Designing a minibinder against a KEOPS complex subunit

The target was a KEOPS complex subunit from Candidatus Bathyarchaeota.

Target sequence: MGKARFKATIRFEAKNFRVAKAIALSVTPDNLTAPKGLKVKTMAVGRMVVSTVECNKSFETFLSTINDLIVCLQATEKSLRVV

Starting binder: SEAEEEMLLYYAATIAVLLSRRNKDPGQEWEVTAQYEVDGNVSEETVTIGKDAAKKSPEEAAEEAVAKVVSGKKLSKKAKKKLLELALAQFAAQ

Modelled complex:
């Protein structure tokens, strides 16, 4: 996607690398089956969980995608926080 | 202008969404960067929400987002009002 109209990067620091990697793996396959024009990627960089959203579709789609991603990241992080 | 004001509306809404979601979970520090382009110029805003992030009302968070967007920009009163309405709508969608 070489000409994204909207782009956001979301970062937070997990407890350790194992937790960061677990979060990234948990949200990648099912949460990110993105239609064309939408690219969502989540990875662990050290202790940091880094998500990037790129969108060539409507701004409303971009916001909806960011909201859904943040909800998923929060839920996953909370689940791993208990463990 | 009209294009610039439209992109600022989108920027404010993006910031409001980011602030809304992180304001509900104060237990973790988050850094959120949103980027957009107007007339070839890339604009970006980074917000850090710490563990002690205020549990702000939707109105307070929306006003903060609009203030960040309008800082140093020439916008009509009507555009500023529209930015606030758009930002508040993001919180209401939750």
């Amino acid at each position: 996607m070489g000409k994204a109209r909207f782009k956001a990067t979301i970062r937070f620091e997990a407890k350790n690398f194992r937790v960061a990697k677990a979060i990234a793996l948990s949200v990648t396959p099912d949460n990110l089956t993105a239609p064309k024009g939408l690219k969502v990627k989540t990875m662990a960089v050290g202790r940091m969980v880094v998500s990037t959203v790129e969108c060539n579709k409507s701004f409303e789609t971009f916001l909806s995608t960011i909201n859904d991603l943040i909800v998923c990241l929060q839920a996953t992080e909370k689940s791993l926080r208990v463990v | 202008s009209e294009a610039e004001e439209e992109m600022l509306l989108y920027y404010a809404a993006t910031i409001a969404v980011l602030l809304s979601r992180r304001n509900k979970d104060p237990g973790q520090e988050w850094e959120v960067t949103a980027q957009y382009e107007v007339d070839g110029n890339v604009s970006e805003e980074t917000v850090t929400i710490g563990k002690d992030a205020a549990k702000k009302s939707p109105e307070e968070a929306a006003e903060e987002a609009v203030a960040k967007v309008v800082s140093g920009k020439k916008l009509s009163k009507k555009a500023k009002k529209k930015l606030l309405e758009l930002a508040l709508a993001q919180f209401a969608a939750q």

All structures and binding effects here are model predictions, and experiments might show something different.

Val17Gln was predicted to be binding-neutral. In the binder's first helix, valine had rested against target Asn67, whereas glutamine hydrogen-bonded to the backbone of target Leu63. The exchange apparently came out even, and the starting design remained the current lead.

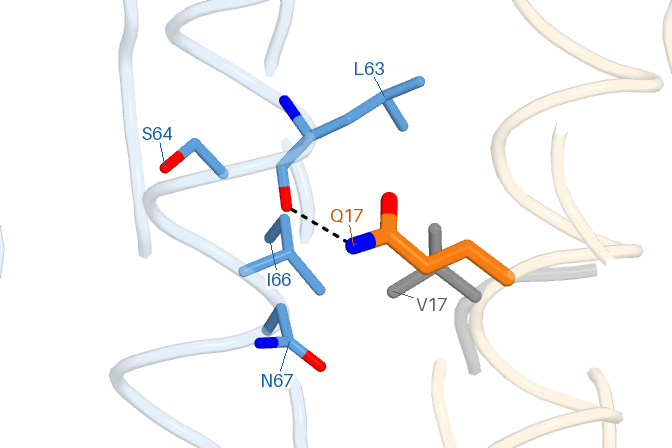
Val17Gln near target Leu63 and Asn67, with the old side chain gray, the new one orange and target residues blue. These views use one predicted model apiece and draw its polar contacts as dashes; the text goes by what most predictions agree on, which may be fewer bonds.

Here's what Ala34Val did to this binder: it raised predicted affinity. The position lies in the binder's first strand, which paired with a target strand. Both side chains only grazed target Lys7 and Ala8, so the contacts don't explain the gain, though valine's preference for strands may have helped. This became the current lead.

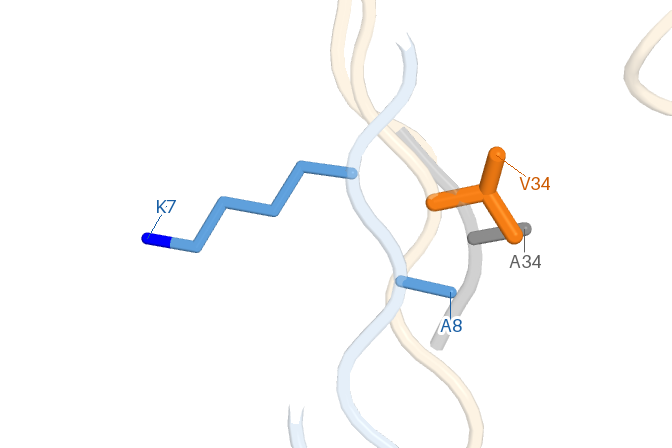
Ala34Val beside target Lys7 and Ala8.

The Thr14Val/Val32Asn variant's computed affinity decreased sharply, and it could not be placed reliably on the target. Binder Thr14, in the helix, had lightly brushed target Phe59, Phe62, Leu63 and Ile66, while strand residue Val32 had sat against target Ile10. A polar asparagine seems a poor partner for isoleucine, but either mutation could have contributed.

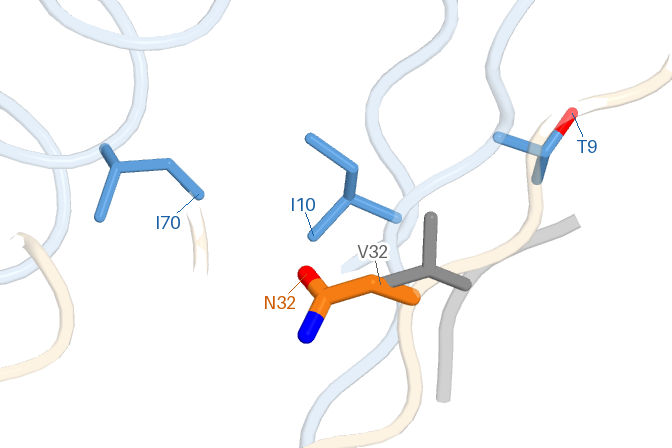
Val32Asn laid onto the earlier design's pose, near target Thr9, Ile10 and Ile70.

Glu31Asp left the modelled interaction essentially undisturbed. The shorter side chain lost the salt bridge to target Arg11, but the backbone pairing with that residue survived. Elsewhere, binder Val17 reached target Leu63 and binder Arg21 hydrogen-bonded to target Gln74. The salt bridge looked dispensable, although those gains may have compensated. The mutation was not kept.

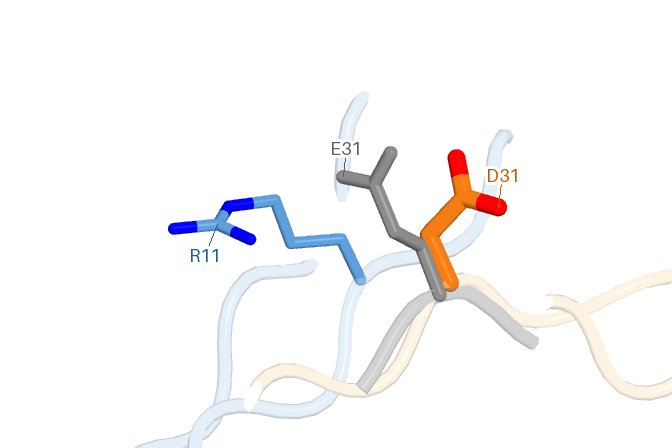
Glu31Asp beside target Arg11.

With Val32Lys in place, the binder fell far below the current lead in predicted binding and had no dependable docked position. This time the valine facing target Ile10 was replaced alone. Together with the asparagine variant, that suggested the site needs a compact hydrophobic residue and copes badly with polarity or charge.

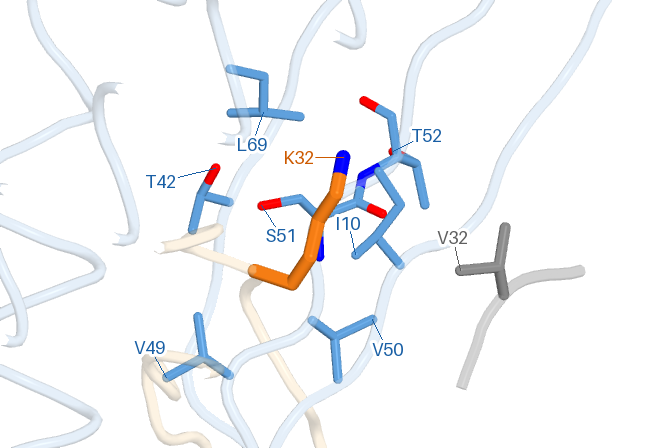
Val32Lys laid onto the earlier design's pose, with target residues including Ile10 and Leu69.

Thr14Asp with Arg21Ala was a predicted loss for binding. Binder Arg21 had lain across Ile70 and Val71 on the target helix. Neither new residue held a steady contact, the binder shifted, and its Leu18 left target Ile70. Putting a charge near hydrophobic residues and shortening the arginine were both plausible causes.

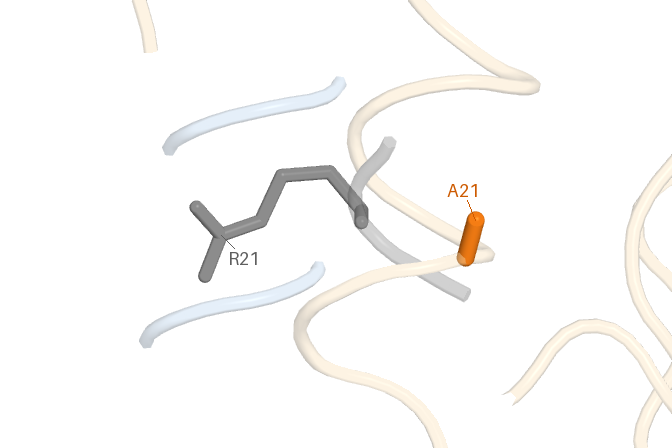
Arg21Ala, with the old binder laid onto the new pose and no target residue close enough to draw.

Arg21Phe kept predicted affinity about unchanged. The ring found no stable replacement for arginine's contacts with target Ile70 and Val71. Binder Val17 also left target Asn67, while binder Tyr36 picked up target Phe6, perhaps offsetting the losses. The current lead kept its arginine.

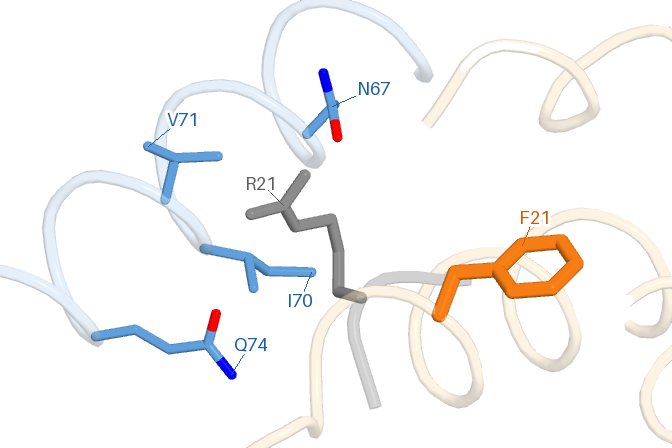
Arg21Phe near target Asn67, Ile70, Val71 and Gln74.

The Tyr10Phe/Asp25Ala variant's computed affinity was maintained. In the binder helix, phenylalanine retained tyrosine's contact with target Phe59 but not Phe6. In the loop, alanine gave up a salt bridge to target Lys78 and met target Gln74 through a backbone hydrogen bond. Binder Arg21 also lost target Val71. Neither the hydroxyl nor the salt bridge seemed essential, and neither mutation was carried forward.

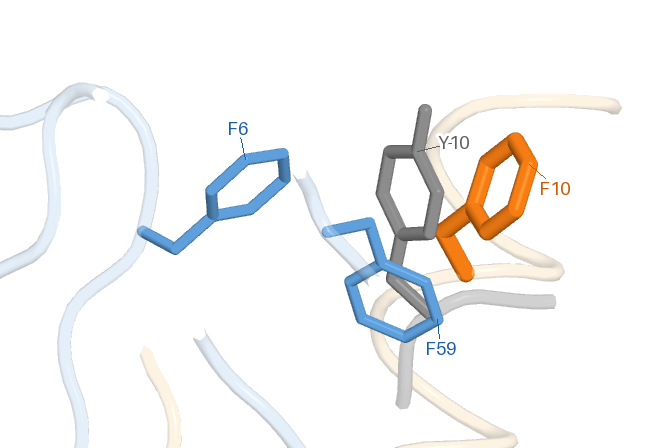
Tyr10Phe beside target Phe6 and Phe59.

Due to Ala13Gln and Gly27Thr, the modelled interaction was reinforced. Helix residue 13 had touched target Phe59 and Leu63, and as glutamine kept only Phe59. Loop residue 27 skimmed target Arg81 before and after. Binder Tyr36 gained target Phe6, while binder Leu18 lost target Ile70. These contacts offer no clear explanation, and neither mutation was tested alone. Both entered the current lead.

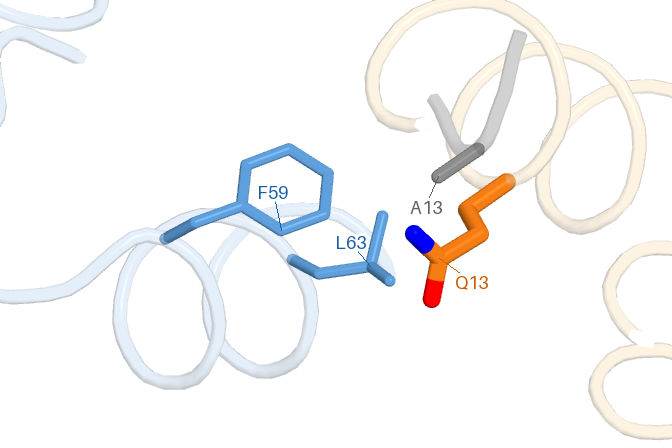
Ala13Gln near target Phe59 and Leu63.

With Glu31Gln and Glu37Arg in place, the binder far outperformed the current lead in predicted binding and replaced it. Gln31 dropped the salt bridge to target Arg11 but preserved the backbone pairing. Further along the strand, Arg37 kept glutamate's backbone pairing and side-chain contact with target Arg5 and also reached target Lys3. That brought like charges together, so simple charge matching would have missed this result. Arginine's long side chain may have supplied enough packing to outweigh the repulsion.

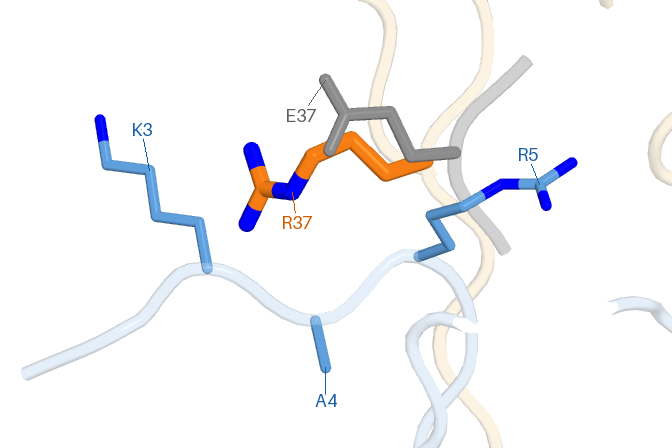
Glu37Arg beside target Lys3, Ala4 and Arg5.

Val17His with Gln35Tyr was a large predicted loss for binding. Histidine touched target Leu63 and Asn67 as valine had, and tyrosine added side-chain contact with target Lys7 to the existing backbone pairing. However, binder Arg21 lost target Val71 and Gln74, and binder Val34 lost its contact with target Ala8. The extra bulk may have disturbed the fit, though the blame can't be assigned to one ring.

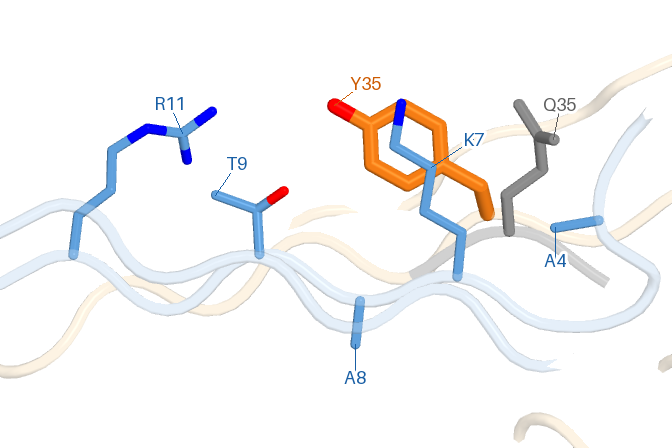
Gln35Tyr near target Lys7, Ala8 and Thr9.

Here's what Val17Tyr did on its own: it lowered predicted affinity steeply. Tyrosine kept target Leu63 and Asn67 and even hydrogen-bonded to the latter, while binder Gln35 gained side-chain contact with target Lys7. But binder Arg21, a helical turn away, lost target Ile70, Val71 and Gln74. Since flexible glutamine had been tolerated earlier, a rigid ring at 17 probably wedged the helices apart.

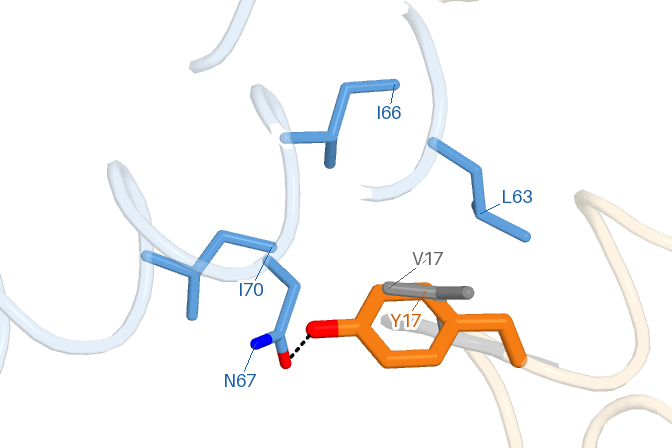
Val17Tyr among target Leu63, Ile66, Asn67 and Ile70.

The Arg21Phe/Gln28Glu variant's computed affinity decreased greatly. Phenylalanine lay against target Asn67, Ile70 and Val71 but lacked arginine's backbone hydrogen bond with Gln74. Binder loop residue Gln28 had touched target Phe12 and hydrogen-bonded to Glu77 and the Glu13 backbone. Glutamate lost all of this and put a negative charge beside target Glu77, a likely source of repulsion.

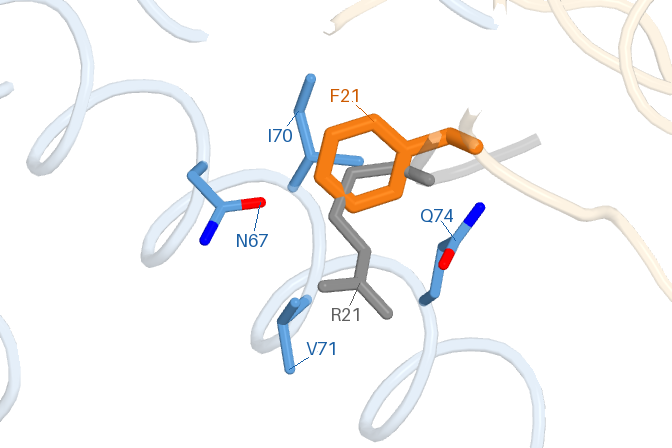
Arg21Phe alongside target Asn67, Ile70, Val71 and Gln74.

Due to the reversion Arg37Glu, the modelled interaction was severely undermined. Glutamate lost target Lys3 and the backbone pairing with target Arg5, which it now hardly reached, despite its complementary charge. Because binder Gln31 stayed in place, this showed that Arg37 mattered in the current lead, possibly by securing the end of the paired strand.

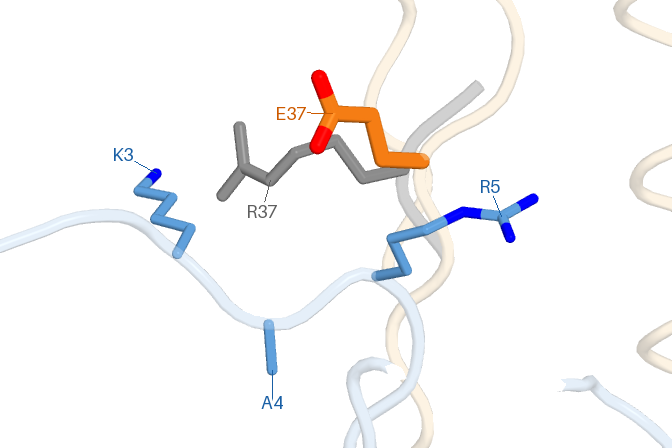
Arg37Glu near target Lys3, Ala4 and Arg5.

With Gln35Glu in place, the binder underperformed the current lead in predicted binding. The backbone pairing with target Lys7 persisted, but no salt bridge formed, and neighboring binder Val34 moved from target Ala8 to Phe62. That hints at a small rearrangement of the strand, without fully explaining the drop.

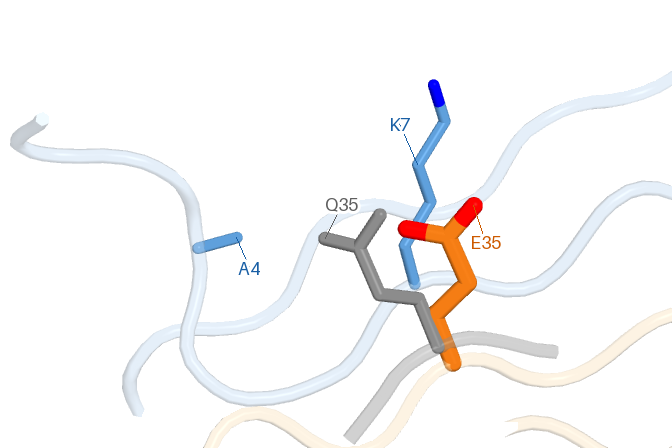
Gln35Glu near target Ala4 and Lys7.

Arg21Phe, now alone on the current lead, was a predicted loss for binding. The ring again met target Asn67, Ile70 and Val71 without the hydrogen bond to Gln74. Binder Thr14 gained target Leu63, but binder Val17, Trp30 and Val34 lost target Asn67, Ile70 and Ala8, respectively. The same mutation had been neutral on an earlier design whose arginine lacked that hydrogen bond, so its cost apparently depended on the background. The drop was smaller than with Gln28Glu included, suggesting that the glutamate had done additional harm.

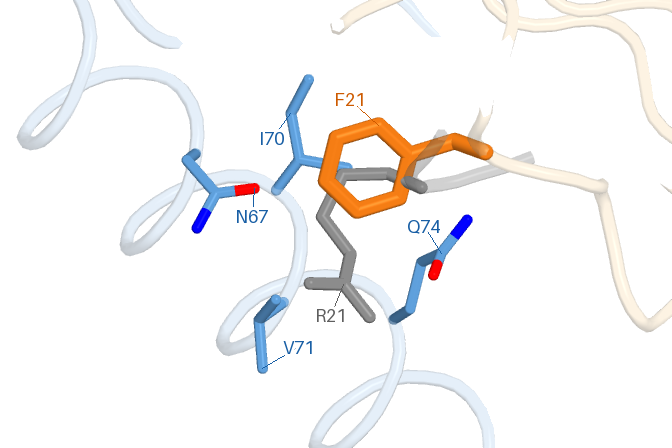
Arg21Phe with target Asn67, Ile70, Val71 and Gln74.

The best design overall carried Ala13Gln, Gly27Thr, Glu31Gln, Ala34Val and Glu37Arg. It was predicted to bind far better than the starting design, with a confidently modelled interface.

Final binder: SEAEEEMLLYYAQTIAVLLSRRNKDPTQEWQVTVQYRVDGNVSEETVTIGKDAAKKSPEEAAEEAVAKVVSGKKLSKKAKKKLLELALAQFAAQ

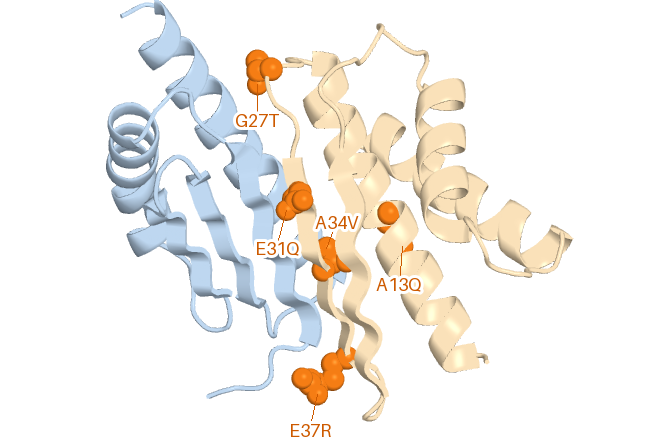
The final complex, with the target pale blue, the binder pale orange and side chains that differ from the start as orange spheres.

For this target, the predictions favor a binder strand that pairs its backbone at positions 31, 33, 35 and 37 with target Arg11, Thr9, Lys7 and Arg5. Between these, they favor compact hydrophobics, with Val32 against target Ile10 and Val34 against Ala8, flanked by aromatic Trp30 and Tyr36, which were never varied. Arginine was preferred to glutamate at 37, and glutamine to glutamate at 35, even though the target strand is rich in positive charge.

On the binder helix, the predictions favor an aromatic residue at 10 and glutamine at 13 (tested only with Thr27) against target Phe59, a modest side chain at 17 by Leu63 and Asn67, and arginine at 21 across Ile70 and Val71. In the loop, they favor neutral, hydrogen-bonding Gln28 beside target Glu77. They argue against polar or charged residues at 32, rings at 17, phenylalanine at 21 in the final design, and acids at 28, 35 or 37.